The target is General stress protein 14 from Limosilactobacillus.

Target sequence: MKTTILLFHPHMDQSRVNKALAEAAKKAGFEVRDMYALYPDLKIDVPKERQILENTDRIVFQFPVYWYSSPALVKQYEDDVFTGNWAYNGGKALLDHEWLLAVTPGADKDAYAKDGRVHYTMPSLLRPYQATSILIKTKFMTPFISYNASNMSDAELAQRAQAYVEYLQQPKLQLAERYGDSEK

Starting minibinder sequence: SFEDLSEEEKQEKREEASAFLQSLEDDDVREVRRLLRQMREAKEAAGGDEDDPEYQRLKGQFEALMAELVAEAGVDGLEDIQAAAISFYVN

This is the structural model for those sequences.
């Protein structure tokens, strides 16, 4: 199984949690691509990215949660790479490829509850990516969500980084639950 | 031959092979990709040895399936498509 991690952090020199997760994954032998270092001007080399994705069995998007979603380059990547005649609408380049989100929301999990101050769970905030996955026919894997990224202790961070590596090393992951499945 | 092409020409052939695979029915795409993944895994397990018997068995299955699919599509260039697909997905 080929796993490639696309790391979308605009300020890696200031990142604590995403840096630790990425370094642990690299130490474990996973390929990590620093997307903002590759594309600081948001001008993506589309043919190169498409070759990498087609040659990857498990595609990992790793990013901090910005504005309850992603940094801008994630959206630019989707806009430029996942076009018709390649990813959908006559294209099926990513059919059955695994797509895993590894995200770091700043607040603790309780804040991302129906009765918490954000009022929406992280899985619900990630639904647009799951809808994209349905269109491009990827397998949307259960996201790896690292809460409390703003205040995680060194001990918690070490444990989370090890959990990330262990999650990536699993040969089989579970599909994410779809909206409405929790009502059954 | 595919190996004698420039890197730019090889990349064009890889993109053409990808486009051919994407033109197939979903179940055919799944079967071709399954074989290519198994070939990659067998080659890795053998330390990159392309003479490995399991790799060669899987390659034979892949080549036979591709020959059938290329013939059904009425497309020329079977050997280039096979070599480009192996270059793109296995190597």
């Amino acid at each position: 199984m080929k796993t490639t991690i696309l790391l979308f952090h605009p300020h890696m020199d200031q990142s604590r949690v995403n840096k630790a997760l990425a370094e642990a994954a690299k130490k474990a032998g996973f390929e990590v691509r620093d997307m903002y270092a590759l594309y600081p001007d948001l001008k993506i080399d589309v043919p190169k990215e498409r070759q990498i994705l087609e040659n990857t069995d498990r595609i990992v998007f790793q990013f901090p949660v910005y504005w309850y979603s992603s940094p801008a380059l994630v959206k630019q990547y989707e806009d430029d790479v996942f076009t018709g005649n390649w990813a959908y609408n006559g294209g099926k380049a990513l059919l059955d490829h695994e797509w895993l989100l590894a995200v770091t929301p700043g607040a603790d999990k309780d804040a991302y509850a129906k009765d918490g101050r954000v009022h929406y769970t992280m899985p619900s905030l990630l639904r647009p990516y799951q809808a994209t996955s349905i269109l491009i026919k990827t397998k949307f894997m259960t996201p790896f969500i690292s809460y409390n990224a703003s205040n995680m202790s060194d001990a918690e961070l070490a444990q989370r980084a090890q959990a990330y590596v262990e999650y990536l090393q699993q040969p089989k992951l579970q599909l994410a639950e779809r909206y409405g499945d929790s009502e059954k | 031959s595919f190996e004698d092409l420039s890197e730019e020409e090889k990349q064009e052939k890889r993109e053409e092979a990808s486009a051919f695979l994407q033109s197939l029915e979903d179940d055919d795409v799944r079967e071709v990709r399954r074989l290519l993944r198994q070939m990659r895994e067998a080659k890795e397990a053998a330390g990159g040895d392309e003479d490995d018997p399991e790799y060669q068995r899987l390659k034979g299955q892949f080549e036979a399936l591709m020959a059938e699919l290329v013939a059904e599509a009425g497309v020329d260039g079977l050997e280039d498509i096979q070599a480009a697909a192996i270059s793109f997905y296995v190597n």

All structures here are modelled, and every effect on binding is a computational judgement of the predicted interface, not a measurement.

The first mutant, R40→K in binder helix 2, decreases predicted affinity. In the starting design, which remains the incumbent, R40 forms a salt bridge with D57 in a target loop. Lysine keeps the charge, yet the mutant cannot be placed on the target with confidence, suggesting that arginine's reach or its broad guanidinium group matters here.

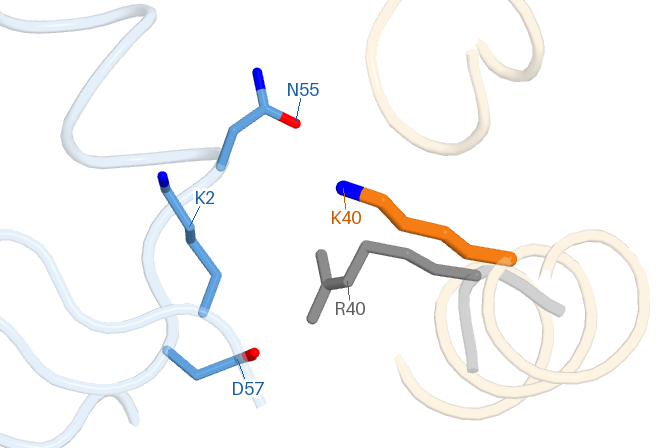
R40→K near target K2, N55 and D57, with the old side chain gray, the new one orange and target residues blue. Throughout, dashed lines are the polar contacts of just the one model drawn; a bond that most other predictions lack is treated as absent in the text.

R14→K + L24→F + E41→Y is expected to reduce affinity and is not kept. Binder R14 has no persistent contact, the L24 backbone hydrogen-bonds to target K92, and E41 hydrogen-bonds to the backbone of target M1. The mutant's binding mode is uncertain, and no single substitution can be blamed.

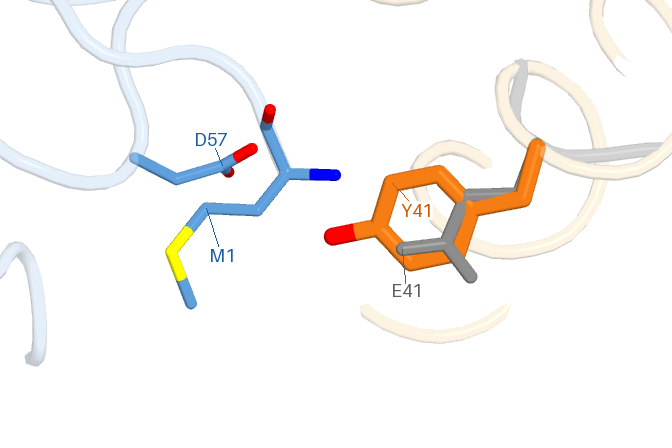
E41→Y overlaid on the incumbent's pose, with target M1 and D57.

With Q11→Y + R33→W + F88→H, predicted affinity decreases, and no reliable complex emerges. In the incumbent, Q11 grazes target Q51, F88 lies against target Q51 and E54, and R33 hydrogen-bonds to target H97 and the backbone of A93 and L95. Tryptophan could hardly reproduce that network, although its effect is not isolated.

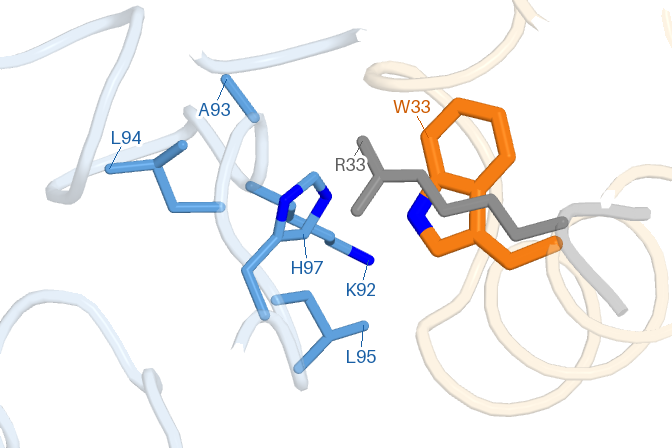
R33→W beside target K92, A93, L94, L95 and H97.

E15→M + R30→K + F88→Q lowers predicted affinity. Binder E15 only brushes target P47, whereas R30 rests on target L95 and pairs with D96. Shortening that cation or removing the F88 ring could be costly, but the mutant's placement is too uncertain to tell.

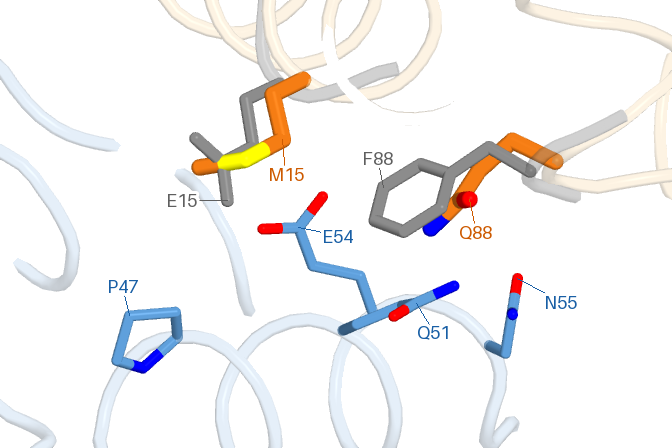
F88→Q and E15→M with target P47, Q51, E54 and N55.

For L24→W + R30→Y, the expectation is reduced affinity, again without a dependable pose. Tyrosine cannot replace the salt bridge from binder R30 to target D96. Binder L24 bonds through its backbone, so a bulky indole there might act indirectly, by disturbing the loop.

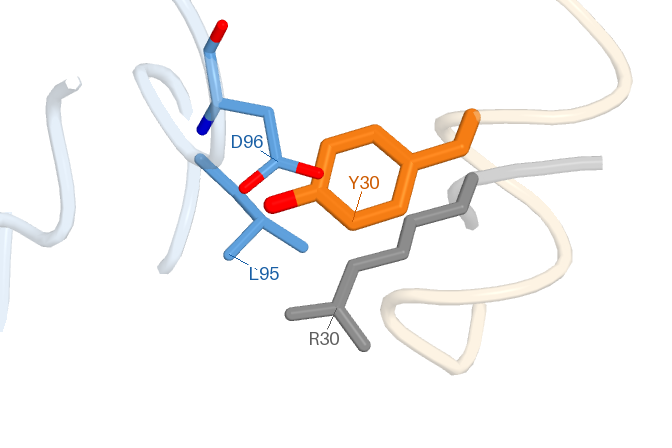
R30→Y overlaid on the incumbent's pose, with target L95 and D96.

S18→A, in binder helix 1, is expected to reduce affinity. Serine hydrogen-bonds to E54 on a target helix, and alanine lacks the necessary hydroxyl. This small deletion leaves no well-defined complex, which suggests that the bond helps anchor the starting design.

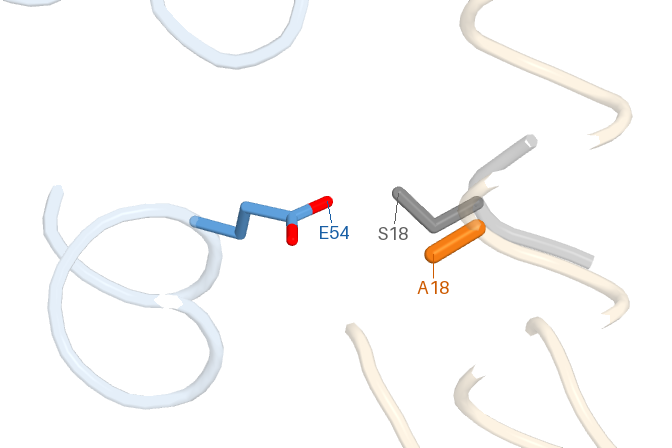
S18→A opposite target E54.

Predicted affinity decreases with L24→D + R30→N, and the binding mode is unresolved. Asparagine removes the charge that pairs with target D96, while aspartate replaces a hydrophobic residue in the binder loop that contacts target K92. Either could contribute.

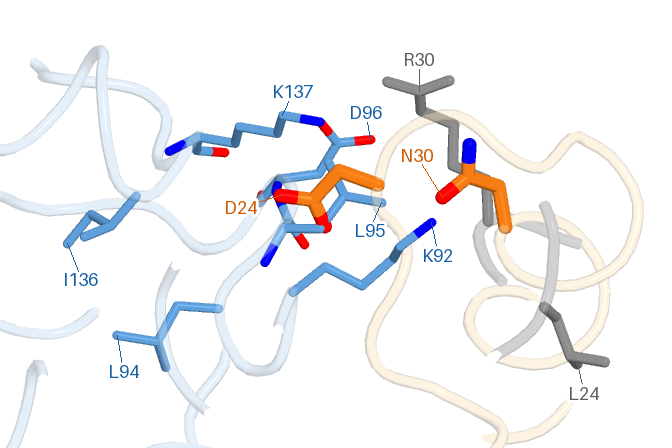
L24→D + R30→N overlaid on the incumbent's pose, with target K92, L94, L95, D96, I136 and K137.

D26→E + E41→K is expected to reduce affinity, so the starting design stays the incumbent. Its D26 forms salt bridges with target K92 and K137 and lies against L95. Glutamate lengthens that acid, and lysine at 41 cannot accept a hydrogen bond from the target M1 backbone. With no trustworthy pose, both explanations remain tentative.

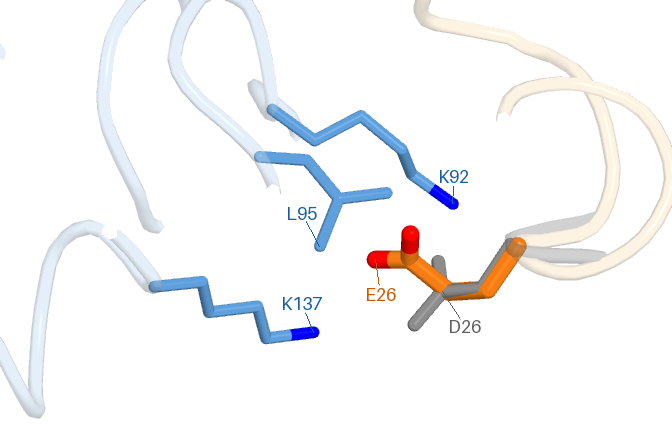
D26→E overlaid on the incumbent's pose, with target K92, L95 and K137.

F88→V, in binder helix 4, increases predicted affinity and becomes the incumbent. Phenylalanine packs against target Q51 and E54, whereas valine only skims these residues and N55, and binder Y89 loses its hydrogen bond to target E54. These sparser contacts do not explain the gain. A smaller side chain may let the helices settle together more comfortably.

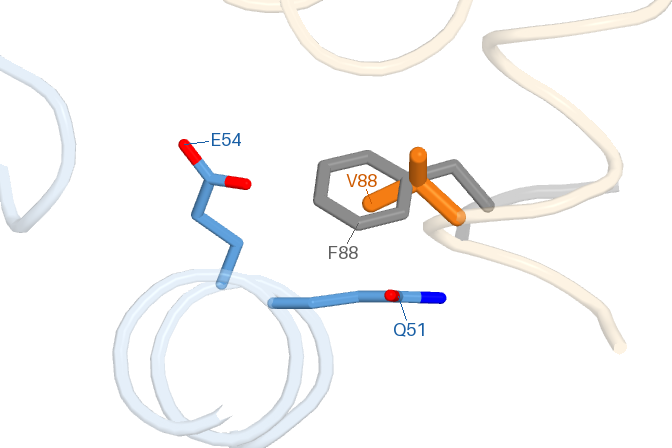
F88→V facing target Q51 and E54.

R37→K, in binder helix 2, leaves predicted affinity essentially unchanged and is not adopted. The arginine's salt bridge with target D57 gives way to simple packing by lysine, an exchange this background appears to tolerate.

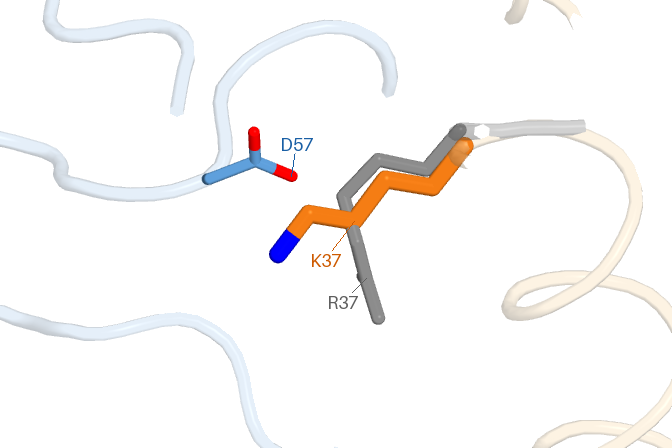
R37→K next to target D57.

R14→Y + A85→L is expected to enhance affinity, and both substitutions are carried forward. Where R14 merely grazes target Q51, tyrosine lays its ring on Q51 and E54 and hydrogen-bonds to E54. The binder's V88 backbone gains a hydrogen bond to target N55, and Y89 gains one to the target E54 backbone, although D26 loses its salt bridge with target K137. Binder position 85 makes no persistent target contact in either form, so tyrosine is the likelier contributor, but the two are not separated.

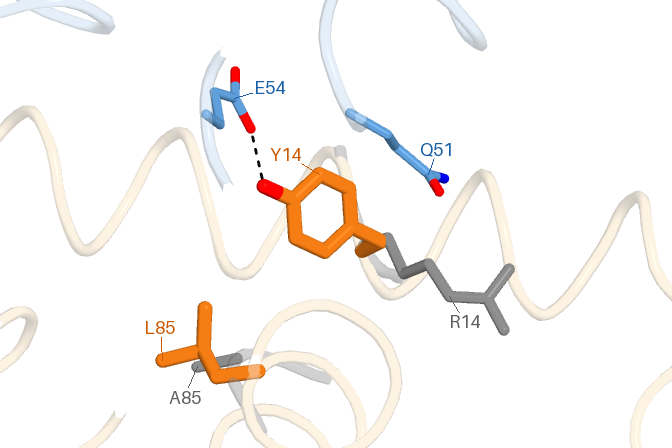
R14→Y + A85→L with target Q51 and E54.

Under V88→F + Y89→F, predicted affinity decreases, and the incumbent stands. Binder F88 retains valine's packing on target Q51 and its backbone bond to N55. F89 still lies against target E54 and N55 but makes no hydrogen bond to the E54 backbone, and binder Q22 loses its bond to the target K92 backbone. The result agrees with the earlier preference for valine at 88, without isolating it.

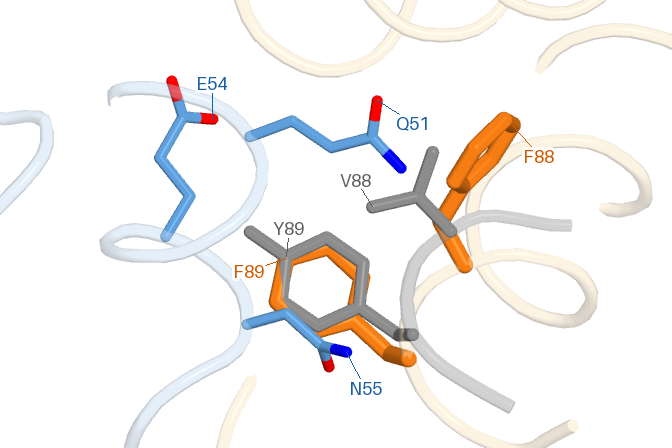
V88→F + Y89→F against target Q51, E54 and N55.

R37→K, now made in the incumbent carrying Y14, L85 and V88, sharply decreases predicted affinity and is rejected. The salt bridge to target D57 again becomes a packing contact, and this time binder R33 also stops packing on target H97. These changes only partly account for so large a drop. A substitution that is neutral in one background can evidently be costly in another.

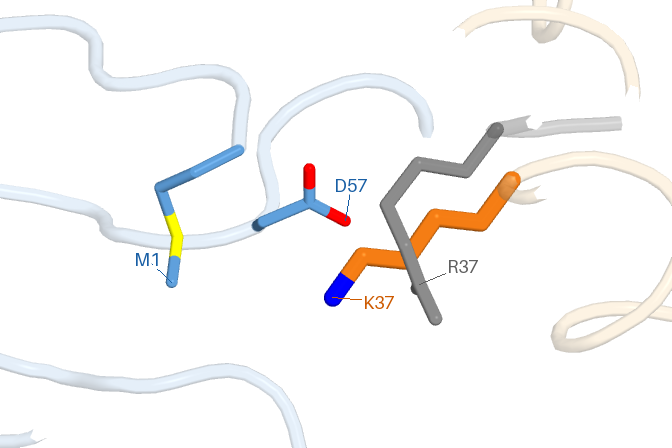
R37→K with target M1 and D57.

D26→W is expected to reduce affinity and is discarded. Tryptophan spreads over target K92, L95 and K137 but gives up the salt bridge to K92. Elsewhere, the binder's Q22 backbone gains a bond to target K92 and R30 packs against target L95, while E41 loses its bond to target M1. Added surface contact apparently does not compensate for removing an acid between two lysines.

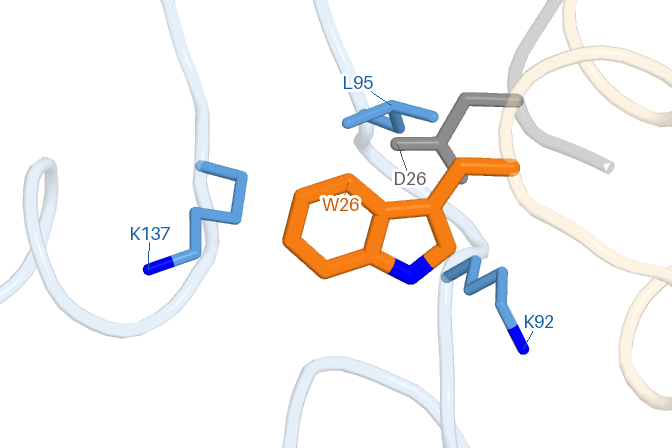
D26→W among target K92, L95 and K137.

With S6→T + V29→F + Y89→H, predicted affinity increases, and this mutant becomes the incumbent. Binder V29 hardly reaches target K92 and L95, whereas phenylalanine packs against both and A93, plausibly covering the loop's nonpolar surface. Binder R33 also gains a salt bridge to target D57. H89 keeps the packing on target E54 and N55 without tyrosine's hydrogen bond, so that bond appears dispensable. Binder position 6 has no lasting contact before or after. F29 is an attractive explanation, though the gain belongs to the combination.

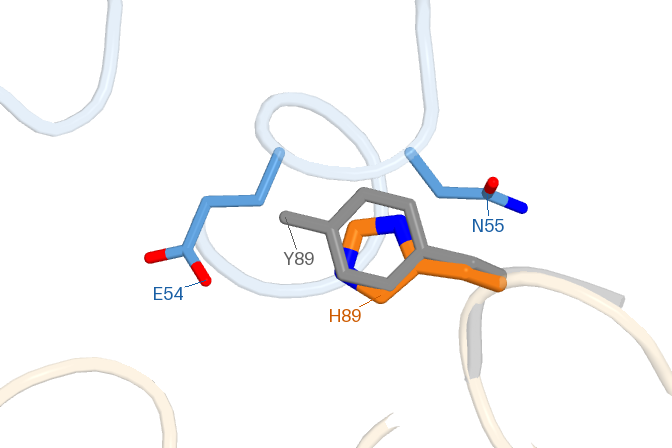
Y89→H alongside target E54 and N55.

E41→Q makes no appreciable difference to predicted affinity, so glutamate is retained. The hydrogen bond to the target M1 backbone fades to a glancing contact. Binder F29 also loses its packing on target A93, and R33 its salt bridge to target D57, which suggests that this incumbent can spare all three interactions.

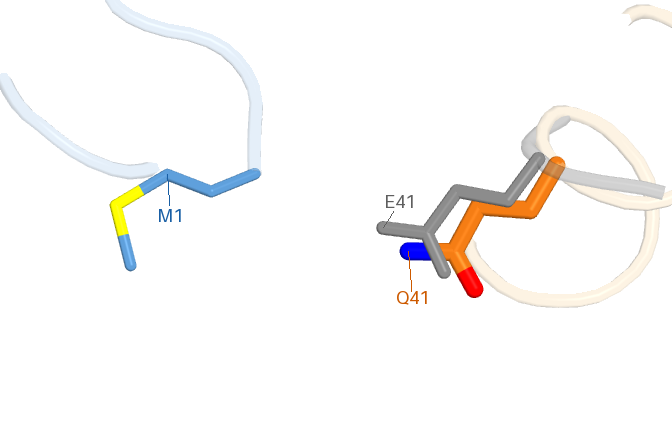
E41→Q near target M1.

Q11→Y + E25→D + F29→H is expected to reduce affinity greatly and is not kept. Binder Y11 extends glutamine's packing on target P47 to Q51 and hydrogen-bonds to the P47 backbone, while either acid at 25 only brushes target K92. H29 still contacts target K92 and L95 but not A93, and binder Q22 loses its bond to the A93 backbone. A smaller, polar ring may suit this patch poorly, although the substitutions are not tested separately.

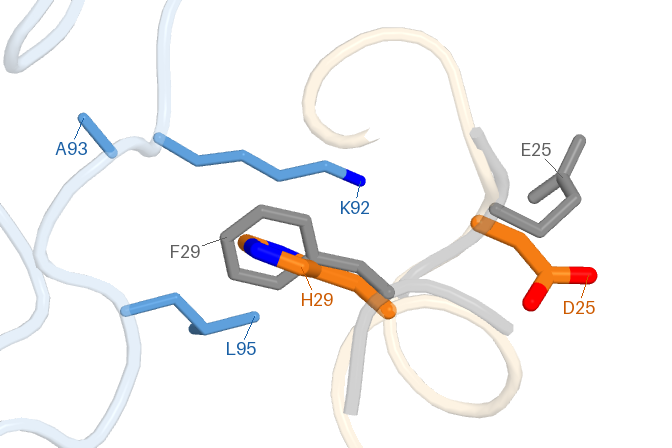
F29→H and E25→D with target K92, A93 and L95.

For Q11→Y + E15→D + R33→Q, predicted affinity decreases, leaving the incumbent in place. Binder position 11 still packs on target P47, and position 15 loses a marginal contact with it. The main change is at 33, where arginine pairs with target D57, hydrogen-bonds to the L95 backbone and H97, and lies against H97. The shorter, neutral glutamine keeps none of this, and new packing by binder R37 on target D57 apparently cannot compensate.

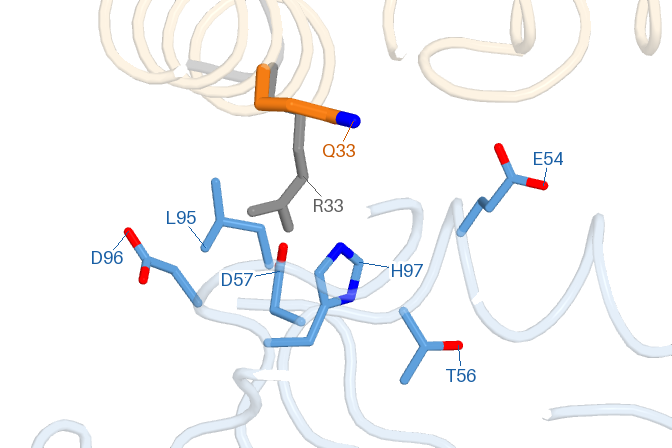
R33→Q with target E54, T56, D57, L95, D96 and H97.

The best design overall carries S6→T + R14→Y + V29→F + A85→L + F88→V + Y89→H. Its interface is confidently modelled, and its predicted affinity is far higher than that of the starting design.

Final sequence: SFEDLTEEEKQEKYEEASAFLQSLEDDDFREVRRLLRQMREAKEAAGGDEDDPEYQRLKGQFEALMAELVAEAGVDGLEDIQAALISVHVN

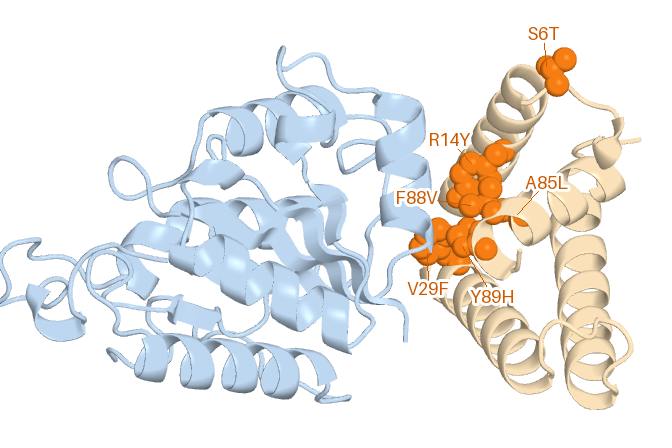
The whole final complex, with the target pale blue, the binder pale orange and side chains that differ from the start as orange spheres.

The predictions favor a binder that engages both the target helix bearing Q51, E54 and N55 and the loops around D57 and K92–H97. Against the helix, they favor the hydroxyl of binder S18 and a compact valine at 88, each supported by a single substitution. Tyrosine at 14 and histidine at 89 also fit there, although both arrive in combinations.

Against the loops, the favored binder has aspartate at 26 for target K92, glutamine at 22 for the target K92–A93 backbone, and phenylalanine at 29 to cover target K92, A93 and L95. Binder helix 2 supplies arginines, with R30 pairing with target D96, R33 linking D57, L95 and H97, and R40 engaging N55 and D57. The evidence for positions 29, 30 and 33 comes from combined substitutions, and that for 22 from contacts alone. Binder position 41 tolerates glutamine.

The predictions argue against lysine in place of binder R40 or R37, even though the latter is tolerated in one background. They also disfavor removing the hydroxyl at 18, placing phenylalanine at 88, and trading the salt bridge at 26 for aromatic bulk.